The target is an Fe2OG dioxygenase domain-containing protein, from a family whose enzymes typically use iron and 2-oxoglutarate to oxidise their substrates. The site comprises a pocket lined by strands and loops, together with a neighbouring helical stretch near the target's C-terminus.

Target sequence: MAGNEPAKAAPVQLPVINISEASPAVGKAMVGAAIKYGFFYVDGASSDFSDDDVEGAFAMARKFFASPYEEKAAVKIGTDNKGWTGKHVETLDPKHQQRGDFKEAFNFGEFKNNKAQQPLPASLIPHEADLAHFISLCQKTCNQILTLLALGLDIPATFFTSRHDPTGPSGTTFRFLFYPSLTSPATSGFKPDADVRAGAHSDYGSITLLFQRDGQPGLEILTPAGEWAPVPVRPAGTASGGNGNGNNGFPPILINIADVLSYWTAGLLKSTVHRVVFPAEEQSGGGGKVSRDRYSMAYFCHPVGHTELVPVPSKLVEEQKRKQRGAGGGGGDLNGDGDGNEERVMTAQEHLAGRLAASYGGEKEEYIS

The starting design is a 70-residue minibinder: DDDDDDDDDEEFVPVLVLLIVRMIFQGPSLDEAYKEFKEKMPNRKISKDDFEKLLDRMREKLKGRLNQIQ

This is the structural model for those sequences.
């Protein structure tokens, strides 16, 4: 990938899945999208989120990101990876970026009995119970999706959900995200061929839920054809259900498969690389649209860290493994992300640590010894 | 390097990264991580204060690569 090229491919066409009923037919449609694109929409009206839930959560995000620097700095991210990260703190694609991402984020961890297990900024303290509620709805929605994926793979309905116990320790995280527009002083030095809102990456866990706002595009996926394609905030058809202010109000929830689940299914389900850009039409010479801030909220769902990633017991996954052995010719599992030895089973936390250790680079860490 | 076997050096980064990941997963405290580090790397003489500084430097270099951040 040669930097921030303008997006040129047509917007991707992803299915919208109704998750209100746990049926094998819906599960198979979902698995089909996960195999082909690694992405699909969930119809918001088929979820337990109300318009007030989603609008309230975005209002909380706006309130926090608009708060003074001192309030944000008081909850700066610590060694537990909870808290505020400012502009340029994260660099998702360091080989193709001169500077860190043009975004801010706030990471929420676990809530117990509707109480945060981390310091909250002053702007969010009055909303603690509402945050806990929203996160509990994210968890429930993930369980519905994981159930449908199991049904679509023709395995027991509880195979994934029993391994995503919310009371166990995991990497599961909820984030508020803010990407300042090109009209903001925060982006005054932006260079299209060197900078990006969020660099190209894949997610690490099982699945990600993404909430987006109308009029705030910028997400792109790397298609199977190797092209960057925009992912619309609203696919065709969902806008017609409410003439822009209708039945489900908020945009469909975007779901993607992440690295652990892709590994766990032997690559059958795709953990698709994606990025967030300033849309070409918002850039100088790109069609004259005024650049807009982008807010999003992401729920990164992970299995419990000690979960052993035994190959998913699906006929489809066995067929995928057979194709890999035939193409590789070796007779053992291919080792792309970790040890593929059939006698040793990697855990979810080991998979994540292995990915992070490999990306740490060839530099030896200096230590004081 | 010529007579100090590299097995500890090769395991050093993976051990630290796994500890960071486990601390992110709401696992061990810094005290518990330090104890586990000493058990896994007994030939490494490092104070708890220097261990914490090392973890902080590694977290800084891992920024933008943690899954919850993406």
């Amino acid at each position: 990938m040669a930097g921030n090229e303008p997006a040129k491919a047509a917007p991707v066409q992803l299915p919208v899945i109704n998750i209100s009923e746990a049926s094998p037919a819906v599960g198979k449609a979902m698995v089909g999208a996960a195999i082909k694109y690694g992405f699909f929409y969930v119809d918001g009206a088929s979820s337990d989120f109300s318009d007030d839930d989603v609008e309230g959560a975005f209002a909380m995000a706006r309130k926090f990101f608009a708060s003074p620097y001192e309030e944000k700095a008081a909850v700066k991210i610590g060694t537990d990876n909870k808290g505020w990260t400012g502009k340029h703190v994260e660099t998702l694609d360091p080989k193709h970026q001169q500077r860190g991402d043009f975004k801010e984020a706030f990471n929420f961890g676990e809530f117990k009995n509707n109480k945060a297990q981390q310091p909250l900024p002053a702007s969010l303290i009055p909303h603690e119970a509402d945050l806990a509620h929203f996160i509990s709805l994210c968890q429930k929605t993930c369980n519905q999706i994981l159930t449908l994926l199991a049904l679509g793979l023709d395995i027991p309905a509880t195979f994934f959900t029993s391994r995503h116990d919310p009371t166990g320790p995991s990497g599961t995280t909820f984030r508020f995200l803010f990407y300042p527009s090109l009209t903001s002083p925060a982006t005054s030095g932006f260079k299209p061929d060197a900078d990006v809102r969020a660099g190209a990456h894949s997610d690490y866990g099982s699945i990600t839920l993404l909430f987006q706002r109308d009029g705030q595009p910028g997400l792109e996926i790397l298609t199977p054809a190797g092209e960057w394609a925009p992912v619309p905030v609203r696919p065709a058809g969902t806008a017609s259900g409410g003439n822009g202010n209708g039945n489900n109000g908020f945009p469909p929830i975007l779901i993607n498969i992440a690295d652990v689940l892709s590994y766990w299914t032997a690559g059958l389900l795709k953990s698709t690389v994606h990025r967030v850009v300033f849309p070409a039409e918002e850039q100088s010479g790109g069609g004259g649209k005024v650049s807009r801030d982008r807010y999003s909220m992401a729920y990164f769902c992970h299995p419990v860290g000690h979960t052993e990633l035994v190959p998913v017991p699906s006929k489809l996954v066995e067929e995928q493994k057979r194709k890999q052995r035939g193409a590789g010719g070796g007779g053992g599992d291919l080792n792309g992300d970790g040890d593929g030895n059939e006698e040793r089973v990697m855990t979810a936390q080991e998979h994540l640590a292995g990915r992070l250790a490999a990306s740490y680079g060839g530099e030896k860490e200096e230590y004081i010894s | 390097d010529d007579d100090d076997d590299d097995d500890d050096d090769e395991e050093f980064v993976p051990v630290l990264v796994l500890l960071i990941v486990r601390m992110i997963f709401q696992g061990p405290s810094l005290d518990e991580a330090y104890k586990e580090f000493k058990e896994k790397m007994p030939n490494r003489k490092i104070s708890k204060d220097d261990f914490e500084k090392l973890l902080d430097r590694m977290r800084e270099k891992l920024k933008g690569r943690l899954n919850q951040i993406q």

All structures and effects described here are computed rather than measured, with each outcome resting on how a predicted interface is rated. Every variant is made from the current lead, meaning the best design so far, and swaps always refer to the binder.

## Variant 1: F25A, Q26M, Q68D

Variant F25A/Q26M/Q68D, scored against the target, shows a large loss in predicted affinity. In the starting binder's first helix, Phe25 rests against target Ser170, Gly171, Gly305, Gln349 and Leu352, and Gln26 meets target Glu110. Gln68, in the binder's tail, grazes target Arg175 and Phe300. The variant cannot be placed reliably, so its contacts cannot explain the loss. The starting design remains the lead.

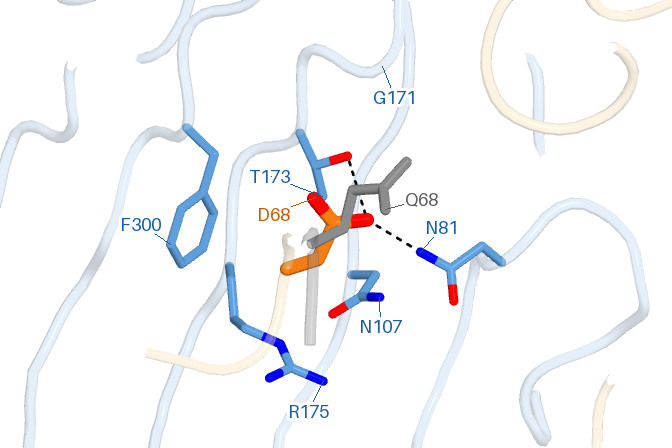
Q68D, with the old side chain in gray, the new one in orange, and target residues including Arg175 and Phe300 in blue. Throughout, dashed lines are the polar contacts of just the one model drawn; the text follows the consensus of the predictions, so the two can differ.

## Variant 2: R57K

Under the R57K variant, interaction with the target is predicted to be essentially unaffected. Arg57, in the binder's third helix, forms a salt bridge with target Glu365 and a hydrogen bond to the backbone of target Glu366. Lysine holds no lasting contact. Either these bonds matter little, or new tail contacts with target Asn81, Arg175 and His274 compensate. The swap is not kept.

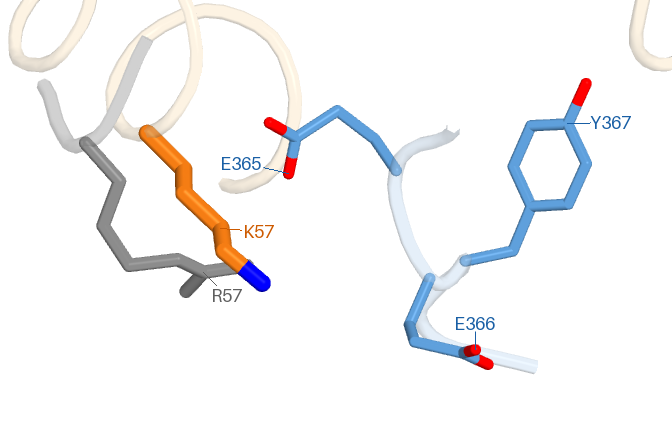
R57K beside target Glu365, Glu366 and Tyr367.

## Variant 3: F25Q

After F25Q, the binder is predicted to bind more tightly. Glutamine gives up most of the ring's packing but stays against target Ser170 and hydrogen bonds to target Gln349, suggesting that an amide suits this partly polar patch. Elsewhere, binder Arg65 gains a salt bridge with target Glu363, while some packing on target Tyr367 and Ile368 is lost. This variant becomes the current lead.

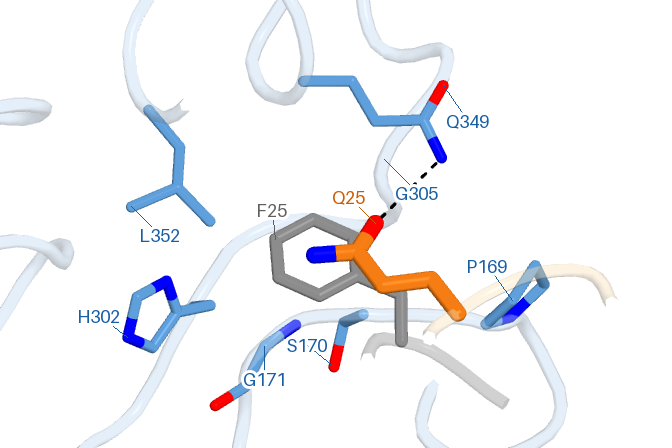
F25Q among target residues including Ser170, Gly171, Gln349 and Leu352.

## Variant 4: V13I, Q68E, I69H

Scoring of V13I/Q68E/I69H against the target places it about level with the current lead in predicted affinity. Binder Ile13 keeps valine's contact with target Tyr360 but loses Tyr367. In the pocket, binder Glu68 adds hydrogen bonds to target Arg175, Gly205 and His302, and binder His69 adds them to target Glu90 and Arg175. The cost of stripping water from these polar groups may offset the new bonds. The lead is unchanged.

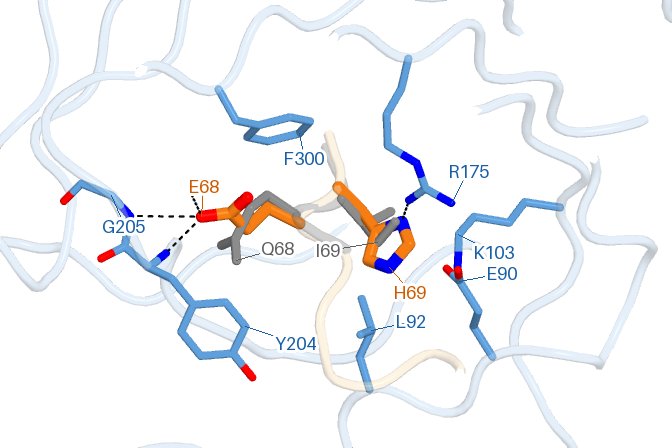
I69H and Q68E with target residues including Glu90, Lys103, Arg175 and Tyr204.

## Variant 5: Q25R, K61R, L62F

Variant Q25R/K61R/L62F, assessed against the target, gives a loss in computed affinity. Binder Arg25 lies against target Ser170 and Gly171 but lacks glutamine's hydrogen bond to Gln349. Binder positions 61 and 62 still touch target Tyr360, and the salt bridge with target Glu363 passes from binder Arg65 to Arg61. The missing hydrogen bond is a plausible cause, although the binder also shifts and no swap is tested alone. None is kept.

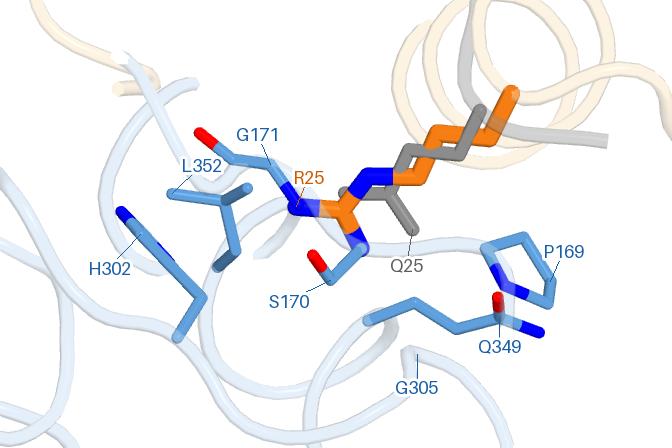
Q25R near target Ser170, Gly171 and Gln349.

## Variant 6: P14L, Q26E, I69H

Under the P14L/Q26E/I69H variant, interaction with the target is expected to be favoured. Binder position 14 moves from target Ala357 to Ala353, and replacing its proline may steady the first helix. Binder Glu26 stays against target Pro169 and adds a hydrogen bond to Gln349. Binder His69 rests on target His201, without isoleucine's packing on Leu92, Lys103, Arg175 and Leu177. The gain cannot be assigned to one swap, and all three enter the new lead.

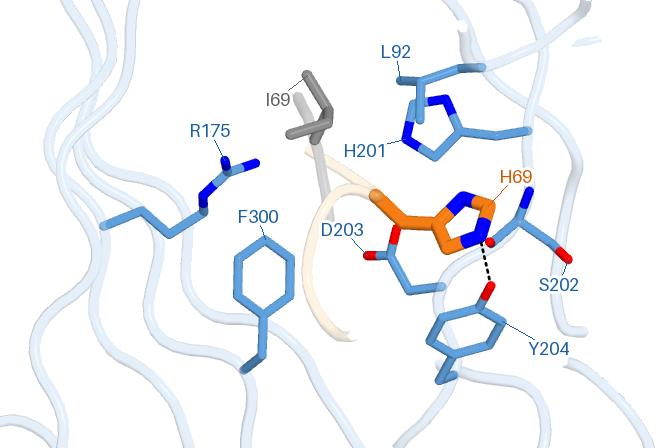
I69H with target residues including Leu92, Arg175 and His201.

## Variant 7: L18K, E26K, R57L

After L18K/E26K/R57L, the binder is modelled as binding far more loosely. Binder Leu18 covers target Gln349, Glu350 and Ala353, whereas lysine keeps only Ala353 and brings a positive charge near target Arg344. Binder Lys26 leaves target Pro169 and Gln349 for a salt bridge with Glu110, and binder Leu57 loses the bond to the backbone of target Glu366. Repulsion and a weaker hold around Gln349 may both contribute. The swaps are discarded.

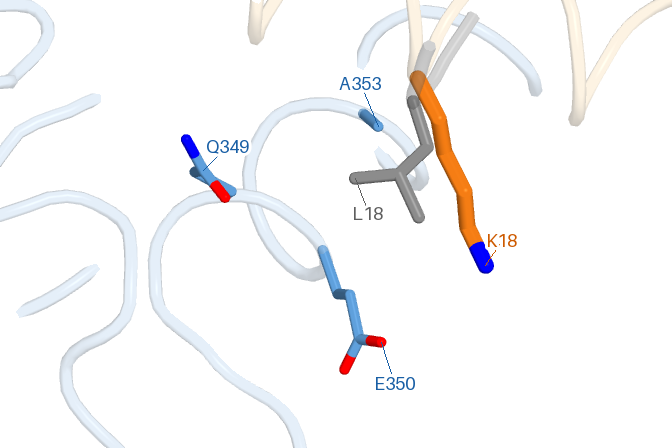
L18K beside target Gln349, Glu350 and Ala353.

## Variant 8: V17F, R57K, R65K

Scoring of V17F/R57K/R65K places its predicted binding above that of the current lead. Binder Phe17 retains valine's contacts with target Ala353, Leu356 and Ala357 and extends to Tyr360 and Gly361. The backbone hydrogen bond of binder position 65 moves from target Tyr204 to Tyr360, while binder Lys57 again makes no stable contact. Fuller coverage of the nonpolar helix face is a reasonable explanation, though V17F is not isolated. All three swaps are carried forward.

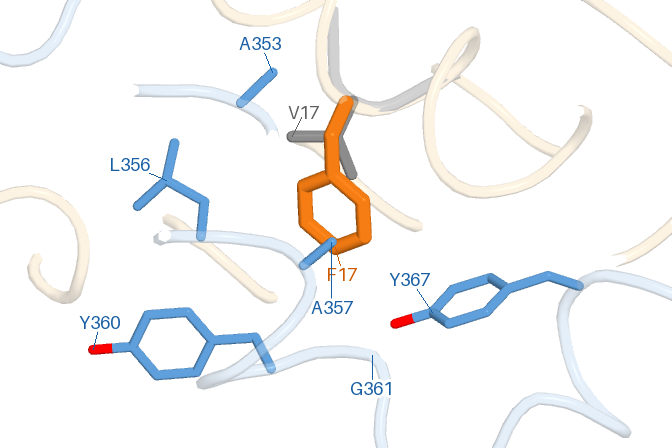
V17F with target residues including Ala353, Leu356, Ala357 and Tyr360.

## Variant 9: E11K

Variant E11K, scored against the target, shows no appreciable change in predicted affinity. Neither glutamate nor lysine at binder position 11 engages the target consistently, which probably explains why reversing the charge is tolerated. Binder Glu10 gains a salt bridge with target Lys364, without evident benefit. The current lead stands.

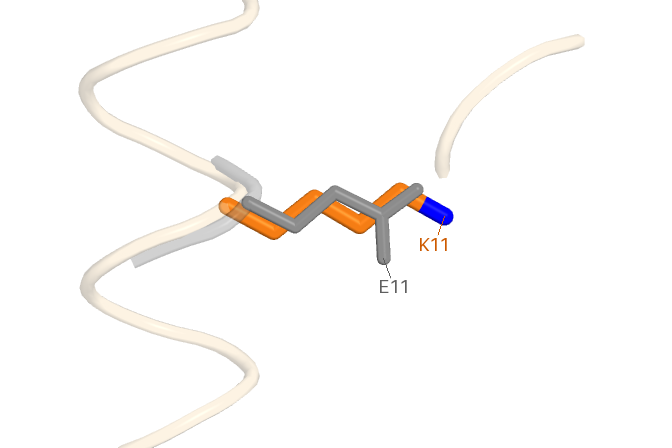
E11K, with no target residue near enough to be drawn.

## Variant 10: R59H

Under the R59H variant, interaction with the target is predicted to be disfavoured. Arg59, in the binder's third helix, both touches and hydrogen bonds to Thr79 in a target loop. Histidine keeps the contact but not the bond, perhaps because it is shorter. Binder Val13 and Phe17 also lose contact with target Tyr367 and Gly361, respectively, so the effect may extend beyond this loop. Arg59 is retained.

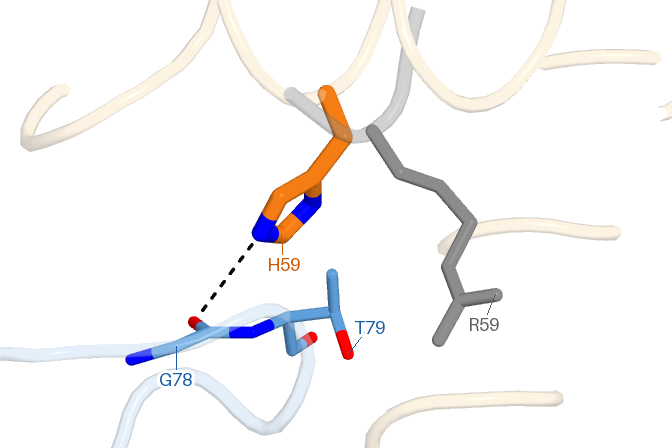
R59H next to target Gly78 and Thr79.

## Variant 11: Q68E

After Q68E, the binder is expected to bind much as before. Like glutamine, binder Glu68 sits against target Tyr204 and Phe300 and bonds through its backbone to target Arg175. It adds hydrogen bonds to target His302 and the Tyr204 backbone, but its negative charge lies close to target Asp203. These effects may cancel, and the swap is not adopted.

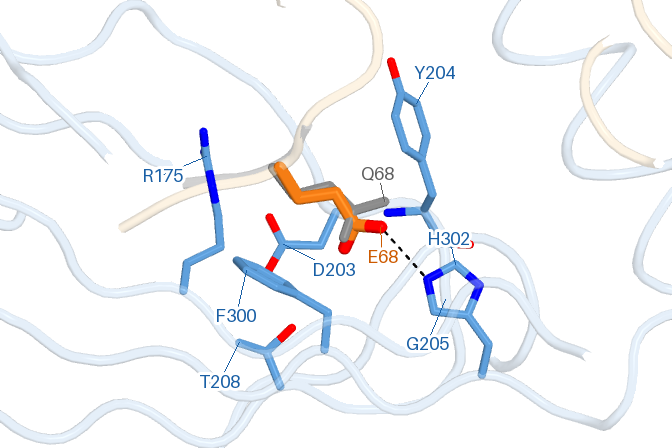
Q68E among target residues including Asp203, Tyr204, Phe300 and His302.

## Variant 12: V21I, R59H, Q68E

Scoring of V21I/R59H/Q68E puts it below the current lead in modelled affinity. Binder Ile21 adds target Leu356 to valine's contacts with Gln349, Leu352 and Ala353, and binder Glu68 again bonds to target His302. Binder His59 again lacks the hydrogen bond to target Thr79. Since R59H alone is unfavourable and Q68E alone is neutral, R59H could account for the loss, leaving the effect of V21I unresolved. The lead does not change.

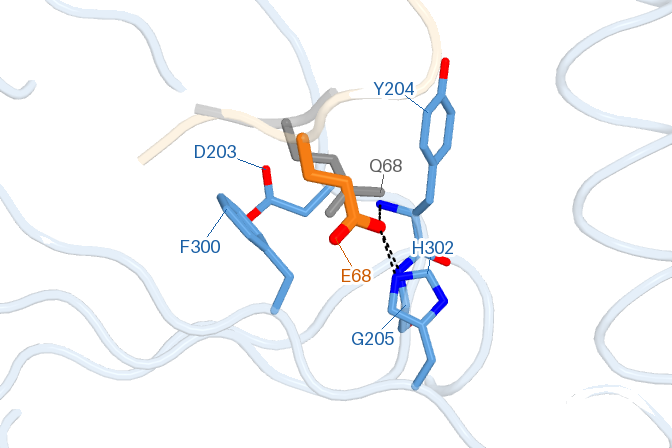
Q68E with target Asp203, Tyr204, Gly205, Phe300 and His302.

## Variant 13: F17P, E26D, G64E

Variant F17P/E26D/G64E, evaluated against the target, shows a steep drop in predicted affinity. Binder Pro17 keeps target Ala353 and Ala357 but loses Leu356, Tyr360 and Gly361, and proline may also distort the helix. Binder Asp26 preserves glutamate's contacts. Binder Gly64 only brushes the target around Val89, and its replacement finds no stable partner. The contacts point to F17P, although losing a flexible glycine could also matter. All three swaps are dropped.

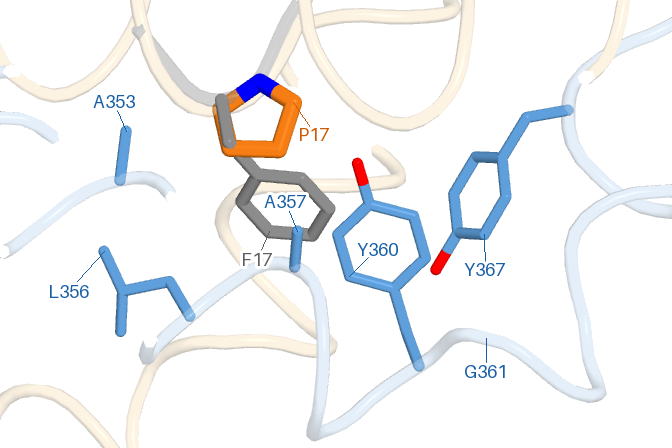
F17P opposite target residues including Ala353, Leu356, Ala357 and Tyr360.

## Variant 14: F12D

Under the F12D variant, interaction with the target is computed to be strongly disfavoured. Binder Phe12 only skims target Tyr367 and aspartate makes no lasting contact, so direct contacts do not explain so large an effect. Binder Asp9, Val13 and Phe17 lose their packing on target Ile368, Tyr367 and Gly361, respectively, which suggests that Phe12 helps to position the first helix. Phe12 stays.

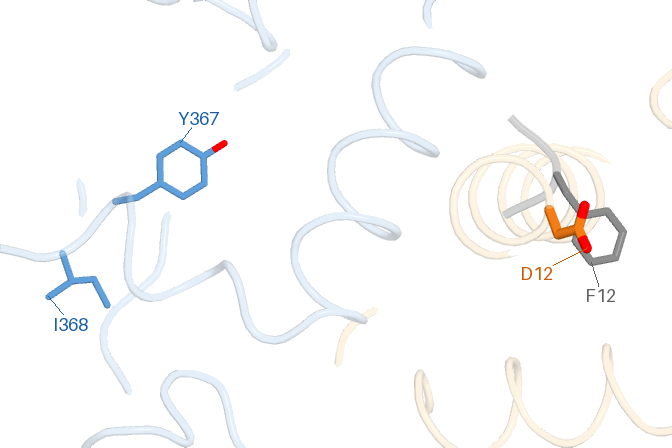
F12D near target Tyr367 and Ile368.

## Variant 15: V21A, E26A, R44Y

After V21A/E26A/R44Y, the binder is predicted to bind much more loosely. Binder Ala21 still meets target Leu352 and Ala353 but no longer reaches Gln349. Binder Ala26 loses both the contact with target Pro169 and the hydrogen bond to Gln349. Binder position 44 is only marginally in contact with target Ile368 before and after, so trimming the side chains around Gln349 seems the likelier cause. The current lead is kept.

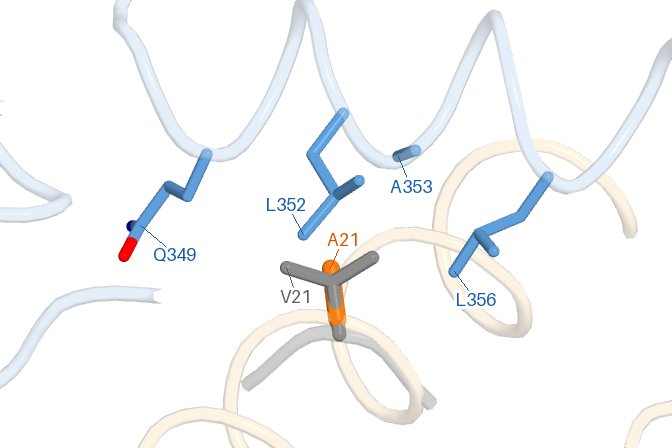
V21A beside target Gln349, Leu352, Ala353 and Leu356.

## Variant 16: V13I

Scoring of V13I against the target places its predicted binding roughly level with the current lead. Binder Ile13 keeps valine's contact with target Tyr367 and also reaches Lys364. The extra methyl group apparently adds little at this edge of the site, and the swap is not taken up.

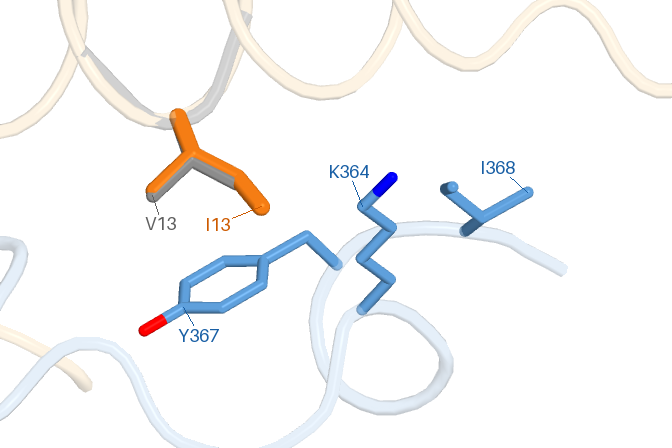
V13I with target Lys364, Tyr367 and Ile368.

## The final design

The best design overall is variant 8, which carries P14L, V17F, F25Q, Q26E, R57K, R65K and I69H. It is predicted to bind far better than the starting design, and its interface is modelled with confidence.

Final sequence: DDDDDDDDDEEFVLVLFLLIVRMIQEGPSLDEAYKEFKEKMPNRKISKDDFEKLLDKMREKLKGKLNQHQ

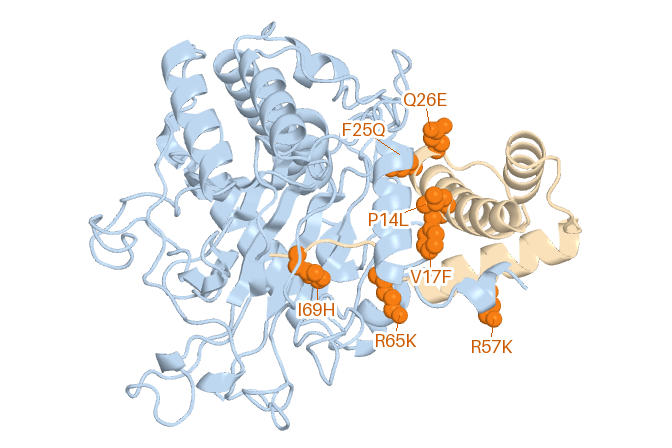
The whole final complex, with the target in pale blue, the binder in pale orange, and side chains that differ from the start as orange spheres.

## What the target wants from a binder

The predictions favour a first helix that lays nonpolar side chains along the target from Gln349 to Gly361, with binder Phe17, Leu18 and Val21 at the centre. Further along, they favour polar partners for target Gln349, supplied by binder Arg22, Gln25 and Glu26. Of the adopted swaps, only F25Q shows a gain on its own.

In the binder's third helix, Arg59 is preferred to histidine beside target Thr79, while binder Leu54, Met58 and Leu62 cover target Tyr367 and Tyr360. The binder's polar tail, Asn67 to Gln70, hydrogen bonds within the pocket, although further bonds from a glutamate at position 68 bring no predicted gain. Binder positions 11, 13 and 57 tolerate the single swaps tried.

The predictions argue against replacing binder Phe12 with aspartate, despite its slight direct contact. With less certainty, because these swaps come in groups, they also disfavour proline at binder position 17, positive charge at 18, 25 or 26, and trimming positions 21, 25 or 26 to alanine.